A binder for this site on an N-acetyltransferase from an unclassified Marinobacterium has to satisfy two kinds of chemistry. Aromatic and aliphatic side chains offer surface to bury, but they lie among charged groups and backbone atoms that need water or a polar partner. We start from a helical minibinder of 67 residues. All structures and binding effects here are computational predictions; none was measured in a laboratory.

Target: MMYVDFEKTCFRQVISLFNETFTASEGETEGKVVADLVEQLLSLPVDEKVICFCAKEDESILAAVLFTQLTYSDDLVGWLLSPLAVTPSRQGEGIGQQLLRHAISKLSDRHESFLVTYGDPSFYSKVGFRAVEETRLPAPYKLSMPIGWLALPLSDSEIPTSQEVPSCVAPFRNPEIW

Starting design: MLTREEKQEIIEELYQEFKELVEKKGGLFAKFILAQMYREMRKSIDDPEEFEKNLSFARAKIEYLKQ

Here is the predicted structure of the unmutated complex.
């Protein structure tokens, strides 16, 4: 297993991975919605607002995770971890956790400040994410399940506090997904 | 002590209850949380401590959505 940066040659394979993974768990409608979201994220202009890491075995992409910027102010920028997919036949093998540990290490090496995600606390706590209140660190929109709002500081700093609603990349600017 | 079959039945009941609540209140990300929760509970079925931890967490999520 190799953990690598996304390469444009894997564009279709990554989109297919997300379609298949979320179709298996949610059904075809949701699989297509997630695949369309990932296609939009990976098609954004090259300007360092989107990062994708992959888990690769031979020529197969078995897992992928995307990070996009959340901008609270000029001096407070974090990264939203979303989405994450692991191919259904390889789930339960720890690939998702290992991919996240790789991503966290790479983002820490870049001196990024903190990560956030909107996900299952029982899963993401295994790689160090902890609950954060919306009043301390706002989400882009009101959350339907605030218990899933999680943060991870990437330095010796604490999880930051902000009064500002952050800006996110355009594909996430839909209140109905939050 | 719960049997494996009883644990599977509990997982399916919670999944259906959560799915109904997410359909009424949740967005796309809430569906992702549901999918991951279901997967984590199924993976932990043979680990009693991890299963109980995941079960407790799932029930807490359901309670938030009911309020």
């Amino acid at each position: 297993m190799m953990y690598v940066d996304f390469e444009k040659t894997c564009f279709r394979q990554v989109i297919s991975l997300f379609n298949e993974t979320f179709t298996a768990s949610e059904g075809e409608t949701e699989g297509k919605v997630v695949a369309d979201l990932v296609e939009q994220l990976l098609s954004l202009p090259v300007d360092e607002k989107v990062i994708c890491f992959c888990a690769k075995e031979d020529e197969s992409i078995l897992a992928a995770v995307l990070f996009t910027q959340l901008t609270y102010s000029d001096d407070l920028v974090g990264w939203l971890l979303s989405p994450l997919a692991v191919t259904p036949s390889r789930q339960g093998e720890g690939i998702g956790q290992q991919l996240l540990r790789h991503a966290i290490s790479k983002l820490s090496d870049r001196h990024e400040s903190f990560l956030v995600t909107y996900g299952d606390p029982s899963f993401y706590s295994k790689v160090g994410f902890r609950a954060v209140e919306e009043t301390r660190l706002p989400a882009p929109y009101k959350l339907s399940m605030p218990i899933g709002w999680l943060a991870l500081p990437l330095s010796d700093s604490e999880i930051p506090t902000s009064q500002e609603v952050p800006s996110c990349v355009a594909p996430f600017r839909n209140p109905e997904i939050w | 002590m719960l049997t494996r079959e009883e644990k599977q039945e509990i997982i399916e009941e919670l999944y259906q209850e959560f799915k109904e609540l997410v359909e009424k209140k949740g967005g796309l990300f809430a569906k992702f949380i549901l999918a991951q929760m279901y997967r984590e509970m199924r993976k932990s079925i043979d680990d009693p401590e991890e299963f109980e931890k995941n079960l407790s967490f799932a029930r807490a999520k359901i309670e938030y959505l009911k309020q």

Each candidate is made from, and compared with, the working design, meaning the best so far.

## Candidate 1: positions 28 and 29

Leu28Ala and Phe29Val, at the start of binder helix 2, are predicted to weaken binding greatly. Leu28 normally touches target Val33 and Ile177, while Phe29 nestles among target Tyr118, Phe172, Ile177 and Trp178. With both shortened, no reliable pose emerges, probably because too little hydrophobic surface is buried.

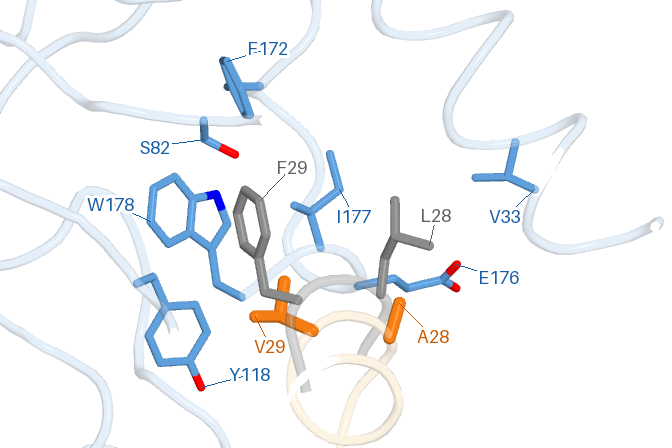
Phe29Val and Leu28Ala near target Tyr118, Ile177 and Trp178, with old side chains gray, new ones orange and target residues blue. Only one of the repeated predictions is pictured each time, with dashes for its possible hydrogen bonds; the text counts only contacts that most of the models share.

## Candidate 2: positions 29, 30 and 43

Phe29Ile, Ala30Ile and Lys43Arg, all in helix 2, rank far worse. The binder cannot be placed with confidence. Branched isoleucine may fit the aromatic pocket poorly at 29, or crowd target Met145 at 30. Lys43, beside target Gly92, changes too, so the cause stays open.

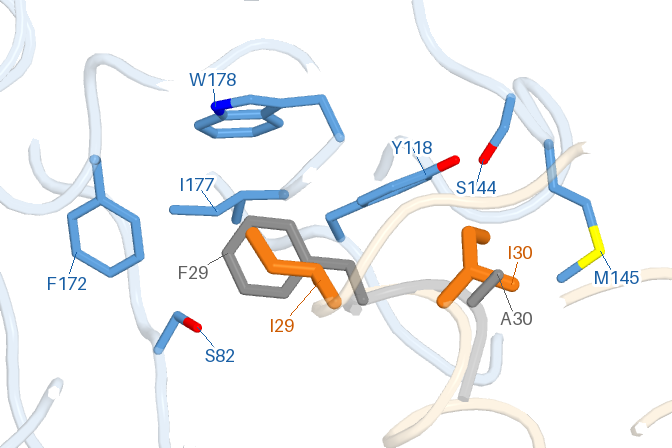
Phe29Ile and Ala30Ile near target Tyr118, Met145 and Trp178.

## Candidate 3: positions 36, 40 and 54

Gln36Arg and Glu40Ile in helix 2, with Asn54Asp in helix 3, come out far behind in the prediction. Originally Gln36 lies against target Asp120 and Phe123, Glu40 pairs with target Lys126, and Asn54 grazes target Ser122. The mutant has no dependable pose; losing the salt bridge may contribute.

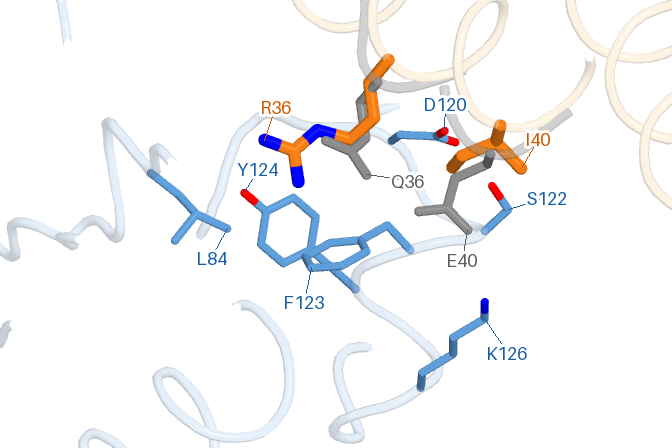
Gln36Arg and Glu40Ile near target Asp120, Phe123 and Lys126.

## Candidate 4: positions 57 and 64

Phe57Tyr and Tyr64Gln, in helix 3, are predicted to strengthen binding. Position 57 keeps its contacts with target Pro121 and Ser122. Where Tyr64 met only target Ile147, glutamine runs along Met145, Pro146 and Ile147 and hydrogen-bonds to the Ile147 backbone. A flexible amide plausibly suits this exposed backbone, though neither mutation is tested alone. Both enter the working design.

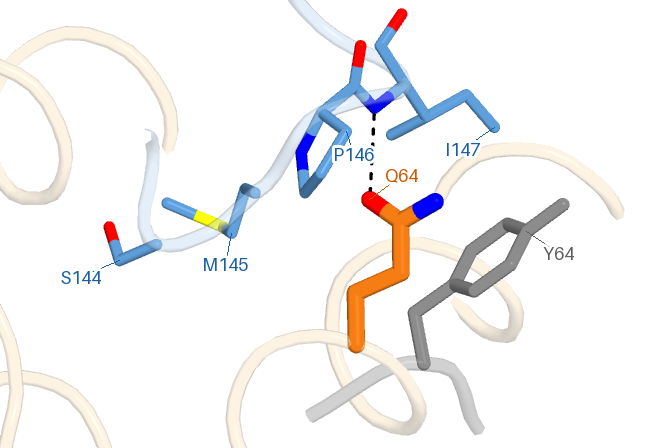
Tyr64Gln beside target Met145, Pro146 and Ile147.

## Candidate 5: positions 27, 35 and 40

Gly27Leu, in the loop before helix 2, with Ala35Pro and Glu40Ala within that helix, ranks far worse. Gly27 and Ala35 had only brushed the target, whereas Glu40 paired with its Lys126. Without a trustworthy pose, we cannot separate the lost charge from the effects of restricting the backbone.

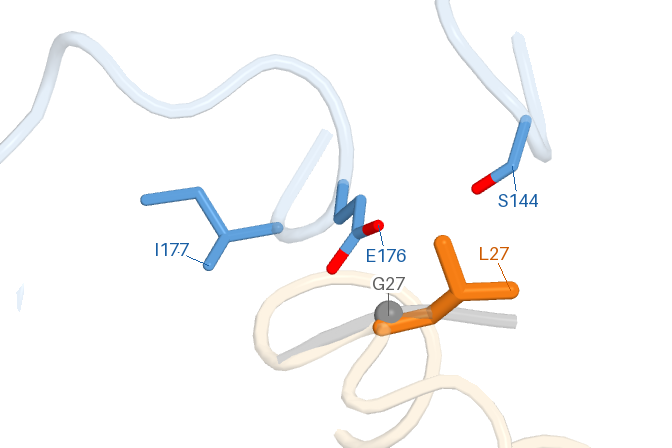
Gly27Leu near target Ser144, Glu176 and Ile177.

## Candidate 6: positions 60 and 61

With Ala60Gln and Lys61Phe in helix 3, the design comes out far ahead in the prediction. Gln60 rests on target Ile147, which alanine scarcely reached. Phe61 gives up lysine's salt bridge to target Asp120, retains its packing partners, including Pro121 and Met145, and adds Gly148. Fuller coverage of this largely nonpolar patch may explain the gain. Both mutations are kept.

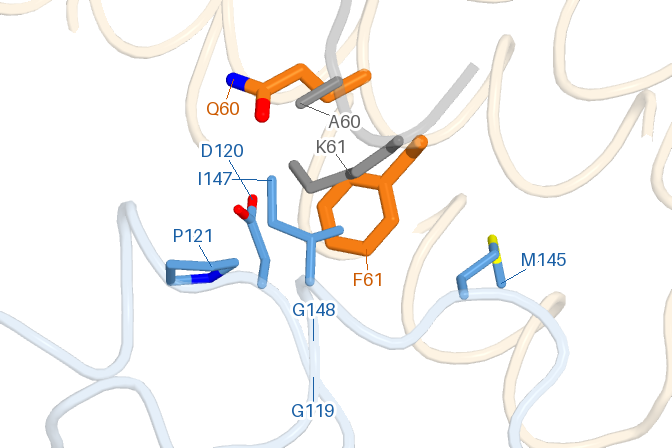
Lys61Phe and Ala60Gln near target Asp120, Pro121, Met145 and Ile147.

## Candidate 7: positions 32 and 65

Phe32Leu in helix 2 and Leu65Tyr at the end of helix 3 leave predicted binding about the same. Leu32 holds target Phe22, Val34 and Pro83 but loses Leu37; Tyr65 adds target Ser144 to its Met145 contact. An aromatic ring seems dispensable at 32. The working design is unchanged.

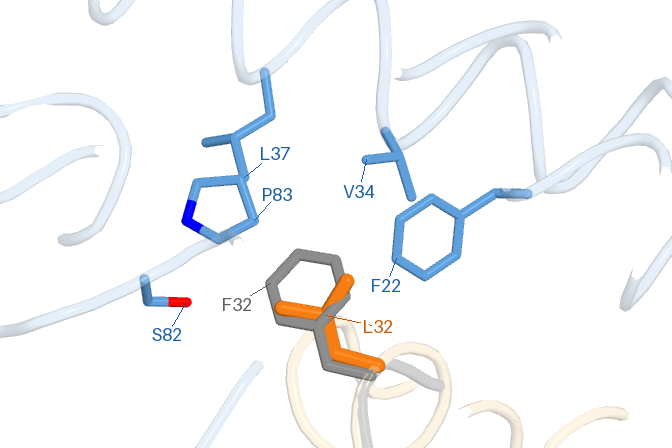
Phe32Leu among target Phe22, Val34, Leu37 and Pro83.

## Candidate 8: positions 35 and 50

Ala35Met in helix 2 and Glu50Ser in helix 3 rank about level with the working design. Methionine packs against target Ser25 and Glu26, where alanine made a backbone hydrogen bond to Glu26. Ser50 gives up only marginal contacts with target Ser122 and Lys126. Neither is retained.

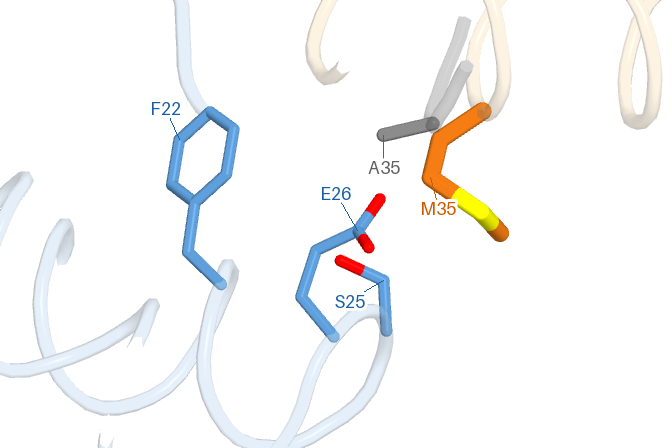
Ala35Met beside target Phe22, Ser25 and Glu26.

## Candidate 9: positions 29 and 31

The prediction hardly moves for Phe29Met and Lys31Arg in helix 2, so they are set aside. Met29 loses target Phe172 but preserves Tyr118, Trp178 and the backbone hydrogen bond with Ile177. Arg31 maintains the salt bridge to target Glu30. Long, pliable methionine apparently can stand in for the ring.

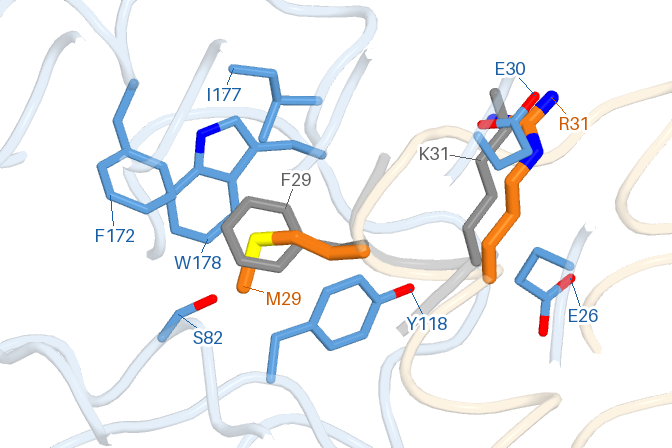
Phe29Met and Lys31Arg near target Glu30, Tyr118, Ile177 and Trp178.

## Candidate 10: positions 32 and 65

Phe32Met with Leu65Tyr ranks about the same and is not adopted. Met32 keeps target Phe22 and Pro83 while releasing Val34 and Leu37, and Tyr65 again reaches target Ser144. Position 32 appears to accept several hydrophobic shapes.

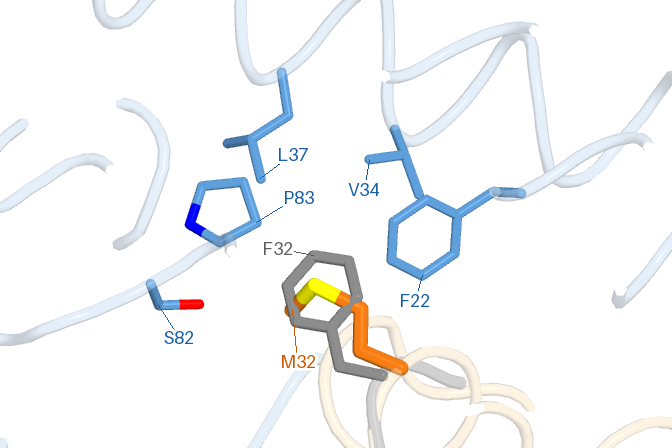
Phe32Met among target Phe22, Val34, Leu37 and Pro83.

## Candidate 11: positions 27 and 65

Gly27Trp and Leu65Val are predicted to weaken binding. Trp27 finds target Ser144, and Val65 still touches target Met145, so the contacts do not explain the decline. The binder's loop may need glycine's flexibility, or valine may suit the helix poorly.

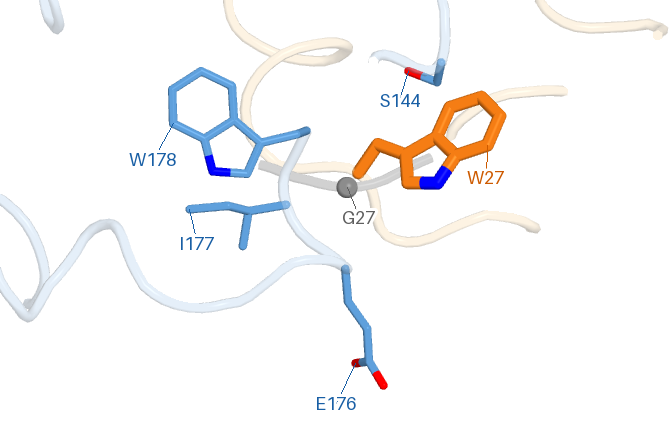
Gly27Trp near target Ser144, Glu176 and Ile177.

## Candidate 12: positions 15, 32 and 65

Tyr15Arg in helix 1, combined with Phe32Leu and Leu65Tyr, comes out roughly even in the prediction. Arg15 keeps the hydrogen bond to the target's Ser25 backbone and adds a salt bridge to Glu26. The other mutations behave as in candidate 7, so the new ion pair offers little, perhaps because water competes for it. Nothing is carried forward.

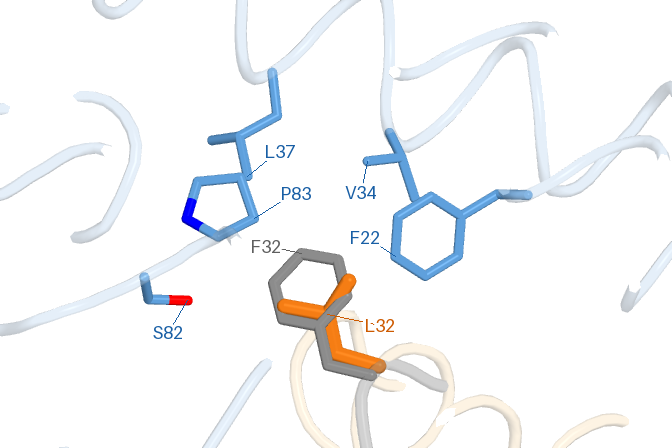
Phe32Leu near target Phe22, Val34 and Pro83.

## Candidate 13: positions 34 and 36

Leu34Ile and Gln36His, in helix 2, rank far worse. His36 gains a hydrogen bond to target Asp120, but Ile34 loses hold of target Glu26. Binder Phe18, Phe32 and Glu40 also lose packing against target Met145, Pro83 and Phe123, respectively. The altered shapes may shift how the helix sits, at a cost the new bond cannot repay.

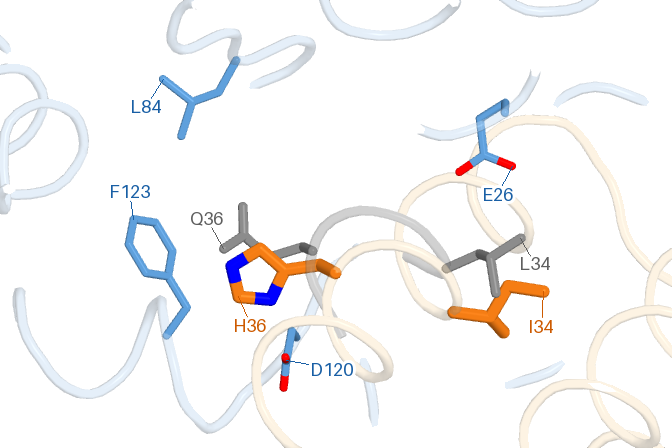
Gln36His and Leu34Ile near target Glu26, Asp120 and Phe123.

## Candidate 14: positions 29 and 39

Phe29Pro and Arg39Gln, in helix 2, are predicted to weaken binding sharply. Proline stays in the pocket but loses target Phe172 and the backbone hydrogen bond with Ile177, consistent with its lack of an amide hydrogen. Gln39 also drops arginine's contact with target Gln91, so the cost may be shared.

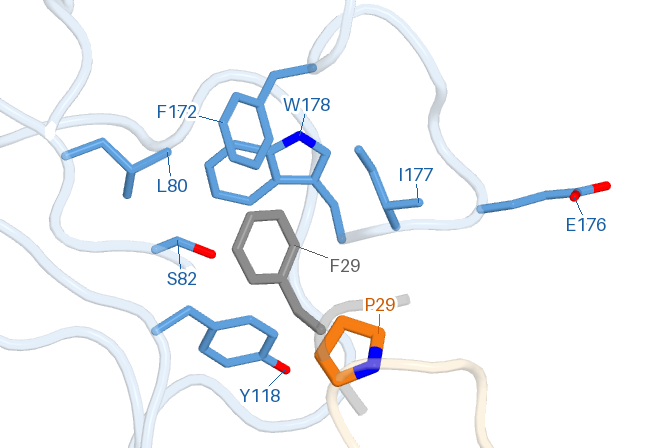
Phe29Pro among target Tyr118, Phe172, Ile177 and Trp178.

## Candidate 15: positions 57 and 61

Tyr57Phe and Phe61Ala leave the ranking essentially unchanged. Phe57 keeps tyrosine's contacts, while Ala61 retains only target Met145. New contacts from binder Ile33, Met37 and Glu50 may compensate. Candidate 6's gain may therefore owe more to Gln60, or to removing lysine, than to the ring at 61. The working design keeps Tyr57 and Phe61.

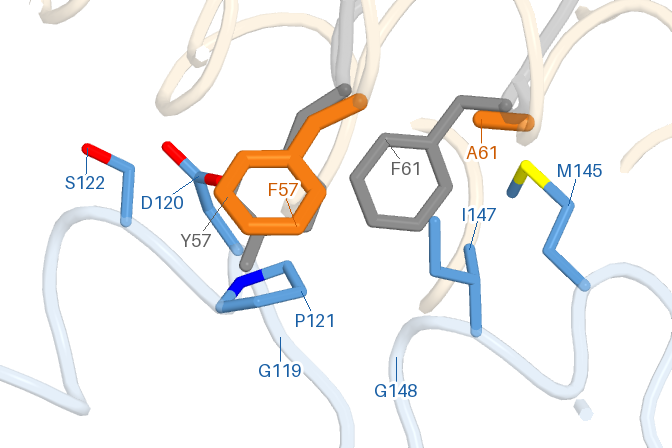
Phe61Ala and Tyr57Phe near target Pro121, Ser122, Met145 and Ile147.

## Candidate 16: positions 18 and 64

Phe18Lys in helix 1 and Gln64Glu in helix 3 fall far behind in the prediction. Lys18 trades packing on target Met145 for a salt bridge to target Glu26, while Glu64 preserves glutamine's contacts. Uncovering the methionine, or placing a charge against this nonpolar stretch, could be responsible.

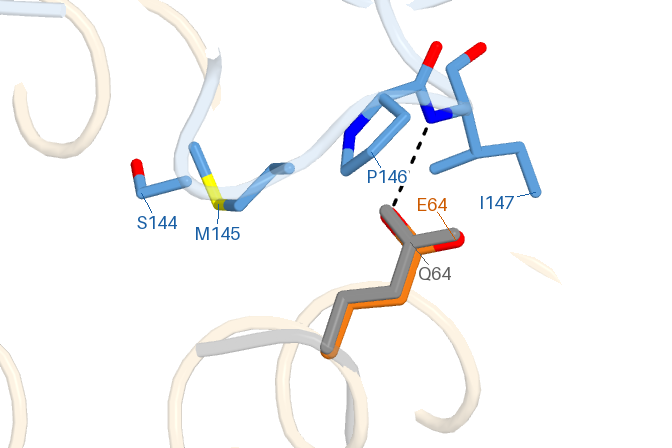
Gln64Glu beside target Met145, Pro146 and Ile147.

## Candidate 17: positions 32, 35 and 65

Phe32Leu, Ala35Pro and Leu65Tyr together rank better, and all are kept. Leu32 and Tyr65 repeat their contacts from candidate 7. Pro35 packs against target Phe22 and Glu26 in place of alanine's backbone hydrogen bond, and binder Tyr15 now hydrogen-bonds to that glutamate. Since only proline distinguishes this design from candidate 7, it earns the credit in this background. Its compact ring may fit snugly against the target's helix, although proline usually strains the helix it sits in.

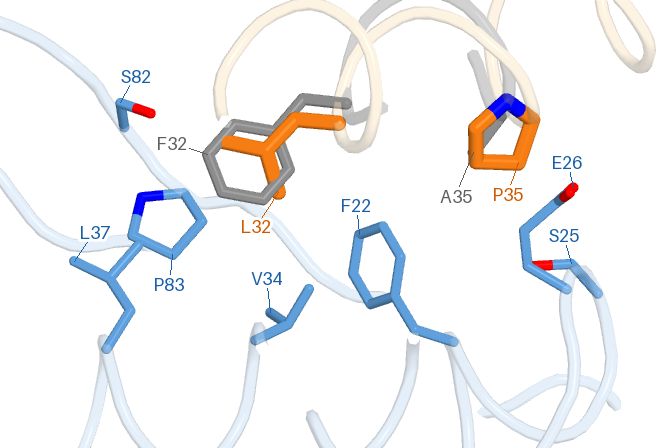
Phe32Leu and Ala35Pro near target Phe22, Glu26, Val34 and Pro83.

## What this target wants

Candidate 17 is the best design overall. It ranks far better than the start and has a confidently predicted interface.

Final design: MLTREEKQEIIEELYQEFKELVEKKGGLFAKLILPQMYREMRKSIDDPEEFEKNLSYARQFIEQYKQ

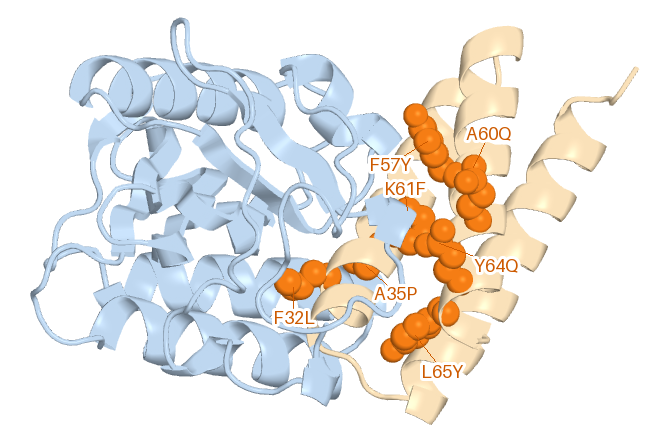
The final complex, with the target pale blue, the binder pale orange and side chains that differ from the start as orange spheres.

The predictions favor a hydrophobic anchor on binder helix 2: Leu28, with phenylalanine or methionine at 29 filling the target's Tyr118 and Trp178 pocket and bonding through its backbone to Ile177. Position 32 accepts phenylalanine, leucine or methionine against target Phe22, and proline at 35 helps alongside Leu32 and Tyr65. The best design also retains Gly27, Leu34, Gln36 and Arg39, with a positive charge at 31 for target Glu30 and a negative one at 40 for target Lys126.

Around target Pro121 and Met145 to Ile147, the predictions favor uncharged cover: aromatics at binder positions 18 and 57, and glutamines at 60 and 64. Position 61 tolerates phenylalanine or alanine, and 65 leucine or tyrosine.

They argue for avoiding valine, isoleucine or proline at 29, bulk at 27, loss of the acid at 40, and new charges at 18 and 64, although each was tried only alongside other mutations. An added salt bridge or hydrogen bond is no guarantee of stronger predicted binding, especially when packing is lost with it.